The target is a poxvirus profilin: MAAEWHKIIEDVSKNNKFEDAAIVDYKTKKNVLAAIPNRTFAKIIPGEVIALITNRNILKPRIGQKFFIVYTNSLMDENTYTMELLTGYAPVSPIVIARTHTALIFLMGKPTTSRREVYRTCRDYATNVRATGN

The starting binder is an antibody Fv: VH: QVQLVQSGAEVKKPGASVKVSCKASGYTFTKTLIHWVRQAPGQGLEWMGYIIFIFGFTSYHQNFKDRVTMTRDTSISTAYMELSRLRSDDTAVYYCARPDFEIEVLYLWGIWGQGTTVTVSS VL: DIVMSQSPSSLSASVGDRVTITCKSSQSLLYKSNGKNFLAWYQQKPGKSPKLLIYWASTRASGVPDRFSGSGSGTDFTLTISSLQPEDFATYYCQQTYKTYTFGQGTKLEIK

Co-folded model of the target and the binder:
């Protein structure tokens, strides 16, 4: 499973449409499993993960020690399994969190990347991982 | 026919409040922001703030944060902007605007309401 | 707030003319990661709402005729209309889209 996480991060890193990405456990240690180094999502801590998965009404989460603004939240819904956010700082950039059976996939687009493209890319990664039982 | 339809013109006295509505026409609001912009007679455009439609989160420009309230009613796909303690220099056309469906970059506003004229006079 | 300065404030031109309008920002609007700029241009006709023409400094919005073009980077930007048509007489605004979304004061384009 570690090799699959690193492949997702490698694919995203090569794509000029994305700014940041990480894959984070939410089942046990709630630690970062893979991330683009030296970026915001690499700094995610367990308390931030707990807040995202337990607070259905969260509006301004702290993620990697920065604030974000929830745009939509179906993260814990098994049919949708996504949360969409905006950066709480300039420039405004779209973020999607997609939940697999074991992990959260965080993907940030550049400010110029459409919300729809970030959503589709992140959700597709999560759907593919879910198909493997993870 | 994706449009934003705003409420009609208002005439107000100084010290009153005005509430302008902005309704989706031909669709329902879901995943969007609604920005509010005003334009005084003979002047340029001034951004006032936005509301994230689903959760009601608001961000106001510093110049308006003490007097503006932006709200929404999700059941009728309508956003509202209320400006209180009106002054004569609040006389303007007030617009709502949102991201284009095609572009879907949240700070690029391809869809605008028709505008609502608010006149503040003693 | 980022200050946006347009010039000229107004101009008169004839159908078929080439016109240019400039816009300067008080700080760079360049997103270095991809070379795009947080700059939009709008057209507004009397009694109408603004219409988005150009975004990212040089990208035409859908349905905008190719006689409209945008150029520039960083702090200096230009809107060009290559062959003026009767329907192009309007006021034009630049807008920075980085934060607080300030507009230039406008350029009124009038028929000569």
């Amino acid at each position: 499973m570690a090799a699959e996480w690193h492949k997702i991060i490698e694919d995203v890193s090569k794509n000029n449409k994305f700014e940041d990405a990480a894959i984070v456990d939410y089942k046990t240690k709630k630690n970062v499993l893979a991330a683009i180094p030296n970026r915001t999502f690499a700094k995610i801590i367990p308390g931030e993960v707990i807040a995202l998965i337990t607070n259905r009404n969260i509006l301004k989460p702290r993620i990697g020690q920065k604030f974000f603004i929830v745009y939509t939240n179906s993260l814990m819904d098994e049919n949708t399994y996504t949360m969409e956010l905006l950066t709480g700082y300039a420039p405004v950039s779209p973020i999607v969190i997609a939940r697999t059976h074991t992990a959260l996939i965080f993907l940030m687009g550049k400010p110029t990347t459409s919300r729809r493209e970030v959503y589709r890319t992140c959700r597709d990664y999560a759907t593919n991982v879910r198909a493997t039982g993870n | 026919q994706v449009q934003l339809v705003q409420s009609g013109a208002e005439v107000k006295k100084p010290g009153a409040s005005v509430k302008v509505s902005c309704k989706a026409s031909g669709y329902t609001f879901t995943k969007t922001l609604i920005h509010w912009v005003r334009q005084a007679p003979g002047q340029g455009l001034e951004w006032m703030g936005y509301i994230i439609f689903i959760f009601g989160f608001t961000s106001y420009h510093q110049n308006f944060k003490d007097r503006v309230t932006m709200t929404r009613d999700t059941s009728i796909s309508t956003a509202y902007m209320e400006l209180s303690r009106l002054r004569s220099d609040d006389t303007a056309v007030y617009y709502c605007a949102r991201p284009d469906f095609e572009i879907e970059v949240l700070y690029l506003w391809g869809i605008w309401g028709q505008g609502t004229t608010v006149t503040v006079s003693s | 707030d980022i200050v946006m300065s347009q010039s000229p404030s107004s101009l008169s031109a004839s159908v078929g003319d080439r016109v240019t309008i400039t816009c300067k920002s008080s700080q760079s609007l360049l997103y270095k990661s991809n070379g795009k700029n947080f700059l939009a241009w709008y057209q507004q006709k009397p009694g109408k709402s603004p219409k988005l023409l150009i975004y990212w400094a040089s990208t035409r919005a859908s349905g905008v005729p190719d006689r409209f073009s945008g150029s520039g980077s960083g702090t200096d930007f230009t809107l060009t209309i290559s062959s003026l048509q009767p329907e192009d007489f309007a006021t034009y605004y630049c807008q920075q889209t980085y934060k607080t979304y300030t507009f230039g004061q406008g350029t009124k384009l009038e028929i000569k």

Binder residues carry H: for the heavy chain or L: for the light, numbered sequentially along each, while target residues have no prefix. Every structure and outcome here is computed, with no binding measurement behind it.

Let's walk across the site. The heavy chain covers target strands bearing Ile69, Tyr71 and Leu86, and all three of its CDR loops reach Tyr71. H:Lys31 forms a salt bridge with Glu84, and H:Glu104 pairs with the helical residues Arg115 and Arg116. The light chain mostly meets two target loops, one at Ala90 and Pro91, the other from Lys110 to Thr112.

## Asparagine at H:107

We begin in CDR-H3, with asparagine in place of H:Tyr107. Predicted binding holds steady versus the start, which remains our working design.

The tyrosine rests against Pro111 and hydrogen-bonds to its backbone, whereas the shorter asparagine hardly reaches it. Elsewhere, H:Val105 meets Thr112, H:Leu106 meets Pro94 and L:Tyr31 draws closer to Glu19, while L:Tyr98 comes away from Ala90 and Pro91. These gains and losses may cancel.

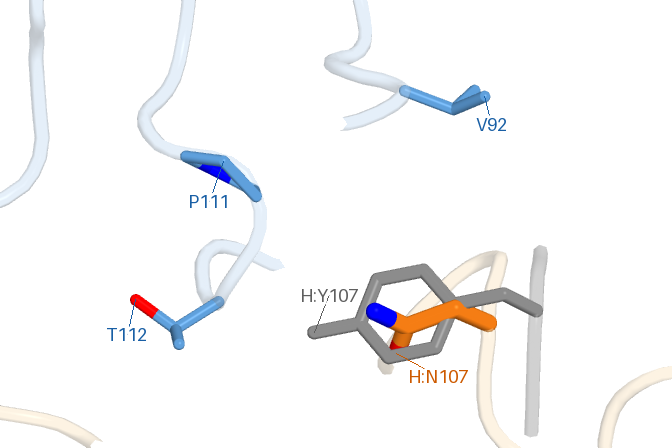
Asparagine (orange) in place of H:Tyr107 (gray), with target residues Val92, Pro111 and Thr112 in blue. In every panel, a dashed line is a polar contact in that particular model; some don't hold up in repeat predictions, and the text doesn't count them.

## Leucine at H:50

For leucine in place of H:Tyr50, in CDR-H2, the computation gives far weaker binding, so the tyrosine stays.

This tyrosine only grazes Ile69, which cannot explain so large a loss, and the variant yields no reliable bound structure to inspect. Perhaps the ring supports the neighbouring binding loops in a way leucine cannot.

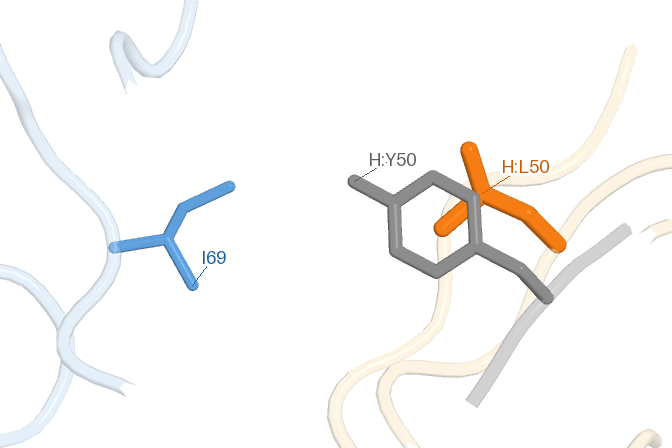
Leucine in place of H:Tyr50, beside the target's Ile69.

## Methionine at L:98

Now look at methionine in place of L:Tyr98, in CDR-L3. The prediction is that it does little to binding, and we keep the tyrosine.

The ring lies against Ala90 and Pro91, while the flexible methionine only brushes them. H:Ile52 also loses its contact with Ile69. Close packing at L:98 therefore seems dispensable.

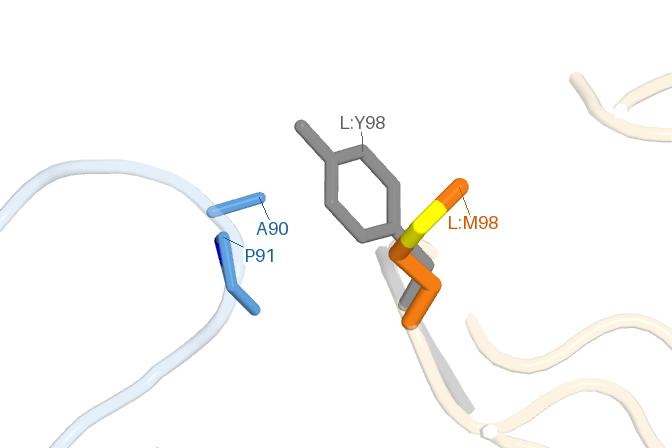
Methionine in place of L:Tyr98, with the target's Ala90 and Pro91.

## Histidine at H:103

The variant with histidine in place of H:Ile103 shows essentially no change in predicted affinity and is not carried forward.

Either side chain makes only glancing contact with Ser114, so this CDR-H3 position probably has little to gain or lose. Around it, H:Tyr107 acquires a hydrogen bond to the Val92 backbone, and H:Leu33 slips off Tyr71.

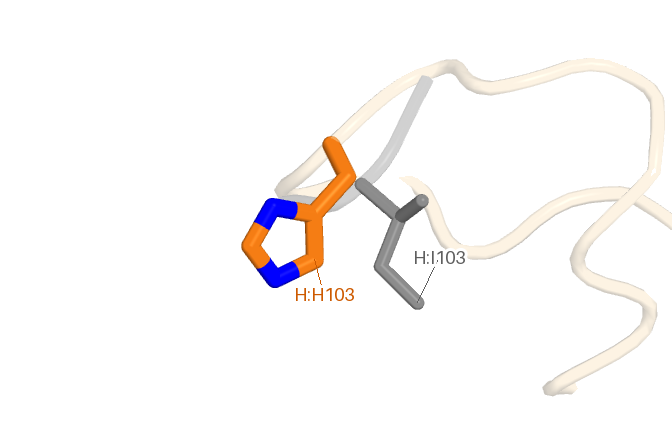
Histidine in place of H:Ile103, with no target residue near enough to be drawn.

## Histidine at L:31

With histidine in place of L:Tyr31, in CDR-L1, modelled binding deteriorates sharply versus the working design, which keeps its tyrosine.

That tyrosine does two jobs: it hydrogen-bonds to Glu19 and lies against Lys110 and Pro111. Histidine is also aromatic and can donate a hydrogen bond, but it may be too short to do both jobs here. That is an inference, because the variant cannot be placed on the target with confidence.

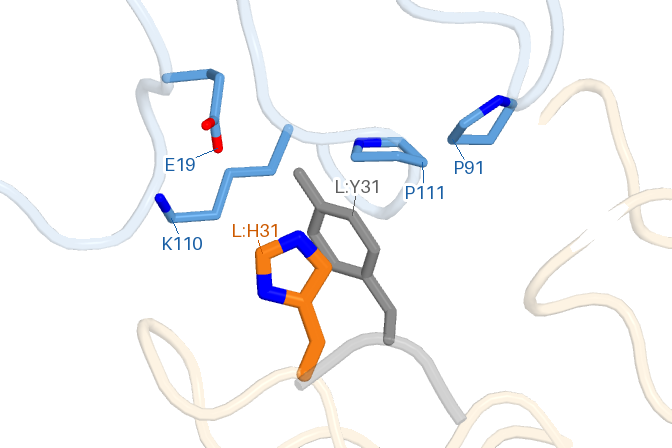
Histidine in place of L:Tyr31, among the target's Glu19, Pro91, Lys110 and Pro111.

## Asparagine at H:105

For asparagine in place of H:Val105, computed binding is about unaltered, and the valine remains.

Valine skims Pro111, Thr113 and Ser114, and asparagine just as lightly skims Thr112. H:Tyr107 gains a hydrogen bond to the Val92 backbone and L:Trp56 settles against Pro111, but these additions bring no evident benefit.

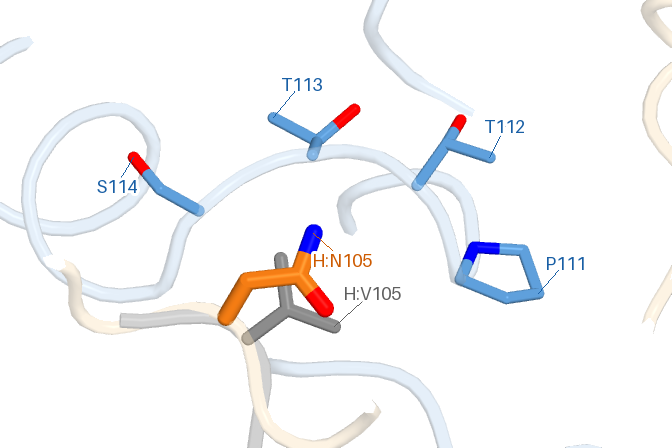
Asparagine in place of H:Val105, along the target loop from Pro111 to Ser114.

## Tryptophan at L:31

Next, consider tryptophan in place of L:Tyr31. The prediction is that it greatly reduces binding, so it is set aside.

No trustworthy complex emerges. Tryptophan offers plenty of surface for Lys110 and Pro111, but it is bulkier and has no hydroxyl for Glu19. With both a smaller and a larger ring faring badly, the likely requirement is tyrosine's particular shape and reach.

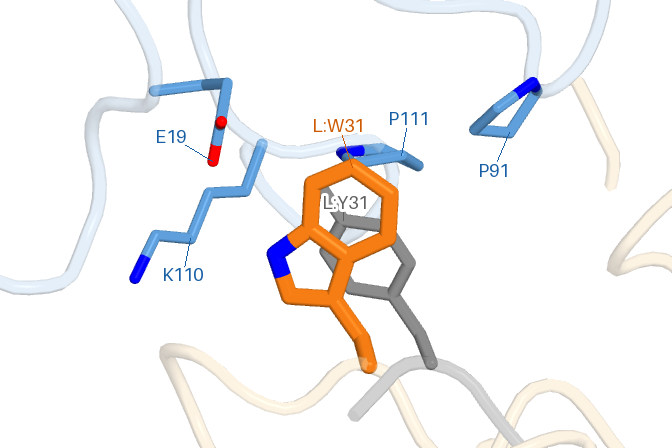
Tryptophan in place of L:Tyr31, with the target's Glu19, Pro91, Lys110 and Pro111.

## Histidine at H:31

The variant with histidine in place of H:Lys31, over in CDR-H1, brings no real change in expected affinity. Lysine stays.

Histidine preserves the backbone hydrogen bond to Tyr71 and the packing against Tyr71 and Thr72. It gives up the salt bridge to Glu84 and the contact with Arg115, but also removes a positive charge from beside that arginine. Lost attraction and relieved repulsion plausibly balance.

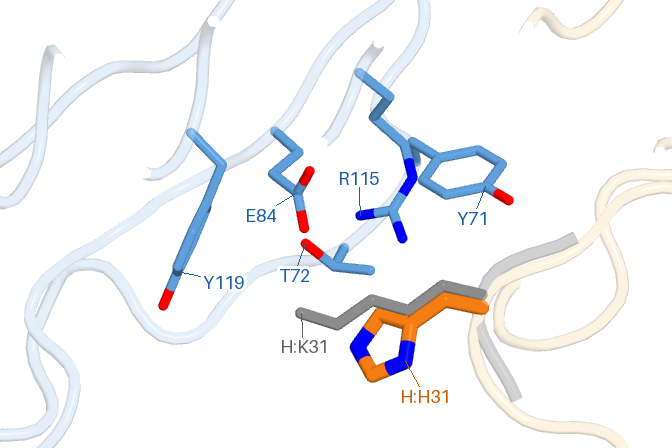
Histidine in place of H:Lys31, near the target's Tyr71, Thr72, Glu84 and Arg115.

## Tyrosine at H:106

With tyrosine in place of H:Leu106, in CDR-H3, predicted binding improves over the working design, and this variant takes over that role.

Leucine touches Tyr71 and Leu86. Tyrosine keeps both and extends to Val92, Pro94 and Arg115. Much of this patch is nonpolar, so covering more of it is a reasonable explanation, although this comparison alone cannot tell us which new contact matters.

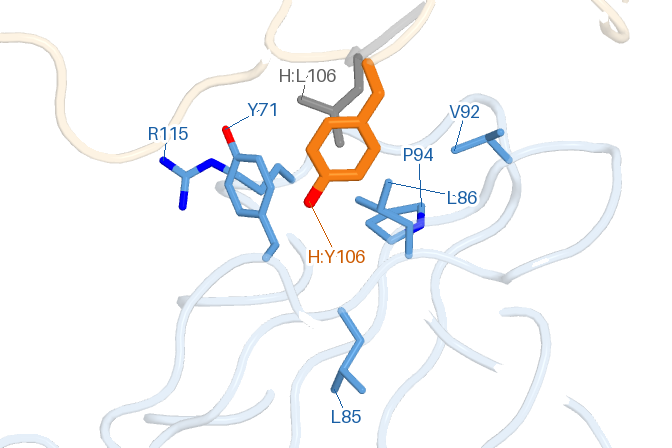
Tyrosine in place of H:Leu106, with the target's Tyr71, Leu86, Val92, Pro94 and Arg115.

## Threonine at H:54

For threonine in place of H:Ile54, in CDR-H2, the computation gives much the same binding as the new working design. Isoleucine is retained.

Isoleucine sits at the fringe of Tyr71 and Thr72, while threonine hydrogen-bonds to the Tyr71 backbone. Polar groups must shed water to pair up, which may be why the new bond earns so little.

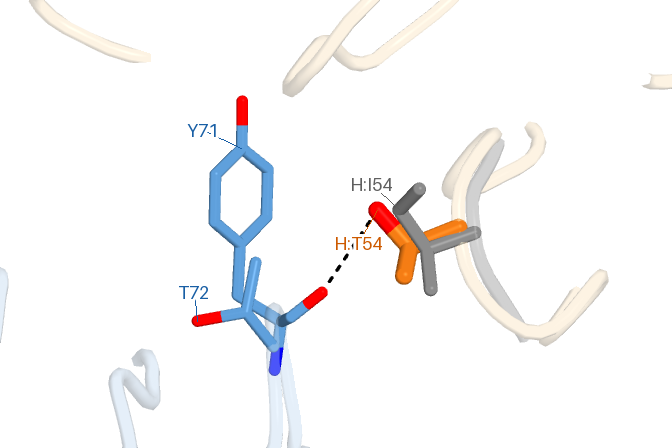
Threonine in place of H:Ile54, beside the target's Tyr71 and Thr72.

## Glutamine at L:36

Take glutamine in place of L:Lys36, in CDR-L1. It is predicted to do next to nothing to binding, and is not adopted.

Both long side chains lean on Thr112. The lysine has no salt bridge with the target to lose, so its charge appears unnecessary.

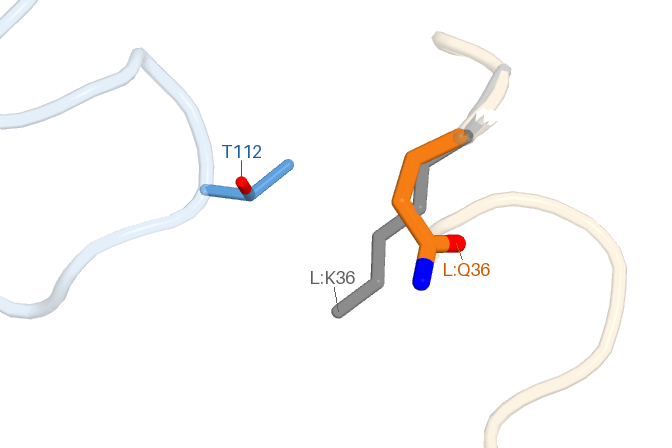
Glutamine in place of L:Lys36, next to the target's Thr112.

## Asparagine at H:55

The variant with asparagine in place of H:Phe55, in CDR-H2, shows a gain in predicted affinity. This replacement joins H:Tyr106 in the working design.

Going into this comparison, the phenylalanine spreads over Leu59 and the stretch from Val70 to Asn73. Asparagine keeps only the packing against Leu59 and adds a hydrogen bond to the Val70 backbone, while H:Ile52 loses touch with Ile69. A well-placed amide seems to suit this accessible piece of backbone better than a broad hydrophobic ring does.

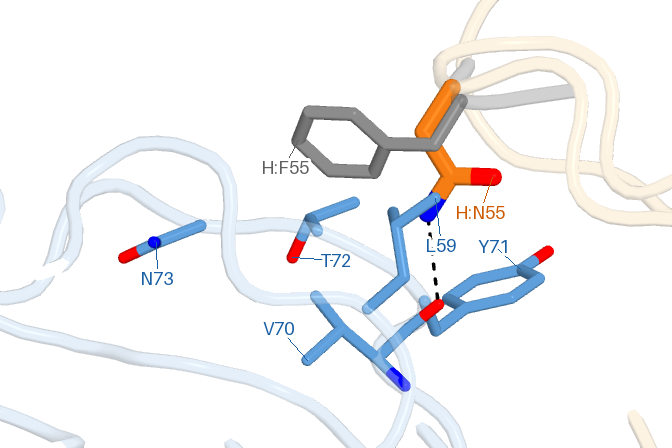
Asparagine in place of H:Phe55, with the target's Leu59 and Val70 through Asn73.

## Valine at H:106

With valine in place of H:Tyr106, modelled binding holds steady versus the working design, which retains tyrosine.

Valine contacts Leu86 and Val92 but gives up Tyr71, Pro94 and Arg115. H:Leu33 gains a backbone hydrogen bond to Tyr71. Meanwhile, H:Lys31 stops pressing on Tyr71 and no longer sits near the like charge of Arg115, and H:Glu104 loses its salt bridge to that arginine. The large ring is apparently optional, perhaps because valine still reaches Val92, as the original leucine does not.

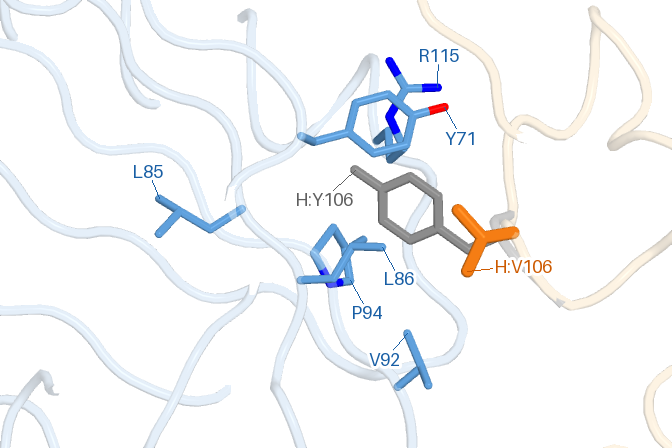
Valine in place of H:Tyr106, with the target's Tyr71, Leu86, Val92, Pro94 and Arg115.

## Isoleucine at H:106

For isoleucine in place of H:Tyr106, computed binding is again about unaltered, and tyrosine stays.

Like valine, isoleucine keeps just Leu86 and Val92. H:Leu33 gains the same backbone bond, and H:Lys31 changes in the same way. Since isoleucine and leucine are the same size, shape may matter more than bulk in reaching Val92. Bear in mind that neither valine nor isoleucine is compared directly with leucine.

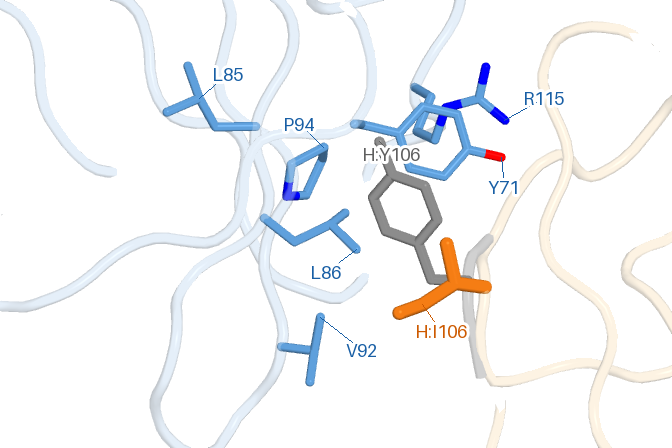
Isoleucine in place of H:Tyr106, with the target's Tyr71, Leu86, Val92, Pro94 and Arg115.

## What this target wants

The best design overall carries tyrosine in place of H:Leu106 and asparagine in place of H:Phe55. It is predicted to bind far better than the start, with a confidently modelled interface.

Its sequence is: VH: QVQLVQSGAEVKKPGASVKVSCKASGYTFTKTLIHWVRQAPGQGLEWMGYIIFINGFTSYHQNFKDRVTMTRDTSISTAYMELSRLRSDDTAVYYCARPDFEIEVYYLWGIWGQGTTVTVSS VL: DIVMSQSPSSLSASVGDRVTITCKSSQSLLYKSNGKNFLAWYQQKPGKSPKLLIYWASTRASGVPDRFSGSGSGTDFTLTISSLQPEDFATYYCQQTYKTYTFGQGTKLEIK

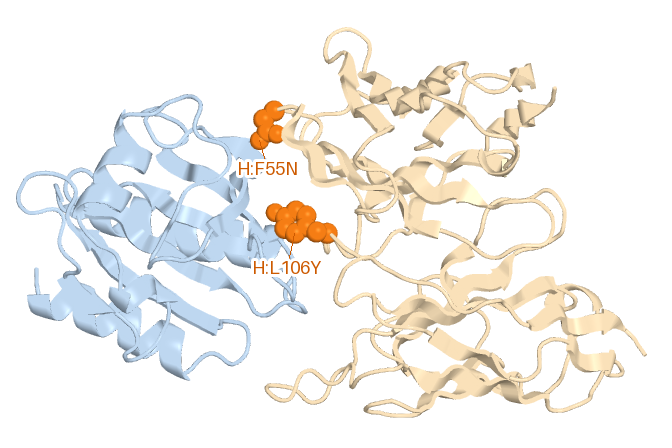
The whole final complex, with the target pale blue, the binder pale orange and the side chains that differ from the start as orange spheres.

The predictions favor a side chain at H:106 that reaches both Leu86 and Val92, whether tyrosine, valine or isoleucine. At H:55 they favor a small amide that bonds to the Val70 backbone. They also favor keeping tyrosine at L:31, where it links Glu19 with Lys110 and Pro111, and at H:50, where the contacts leave its importance unexplained.

Around these positions, the modelled interface rests on CDR-H1 backbone bonds to Tyr71, the acidic H:Glu104 facing Arg115 and Arg116, and the small polar L:Ser33 and L:Asn34 bonding to Lys110 and Thr112, though no variant tests these directly. H:31, H:54, H:103, H:105, H:107, L:36 and L:98 each tolerate the one replacement tried.

The predictions argue against histidine or tryptophan at L:31 and leucine at H:50. They also warn against judging a residue by how much of the target it touches.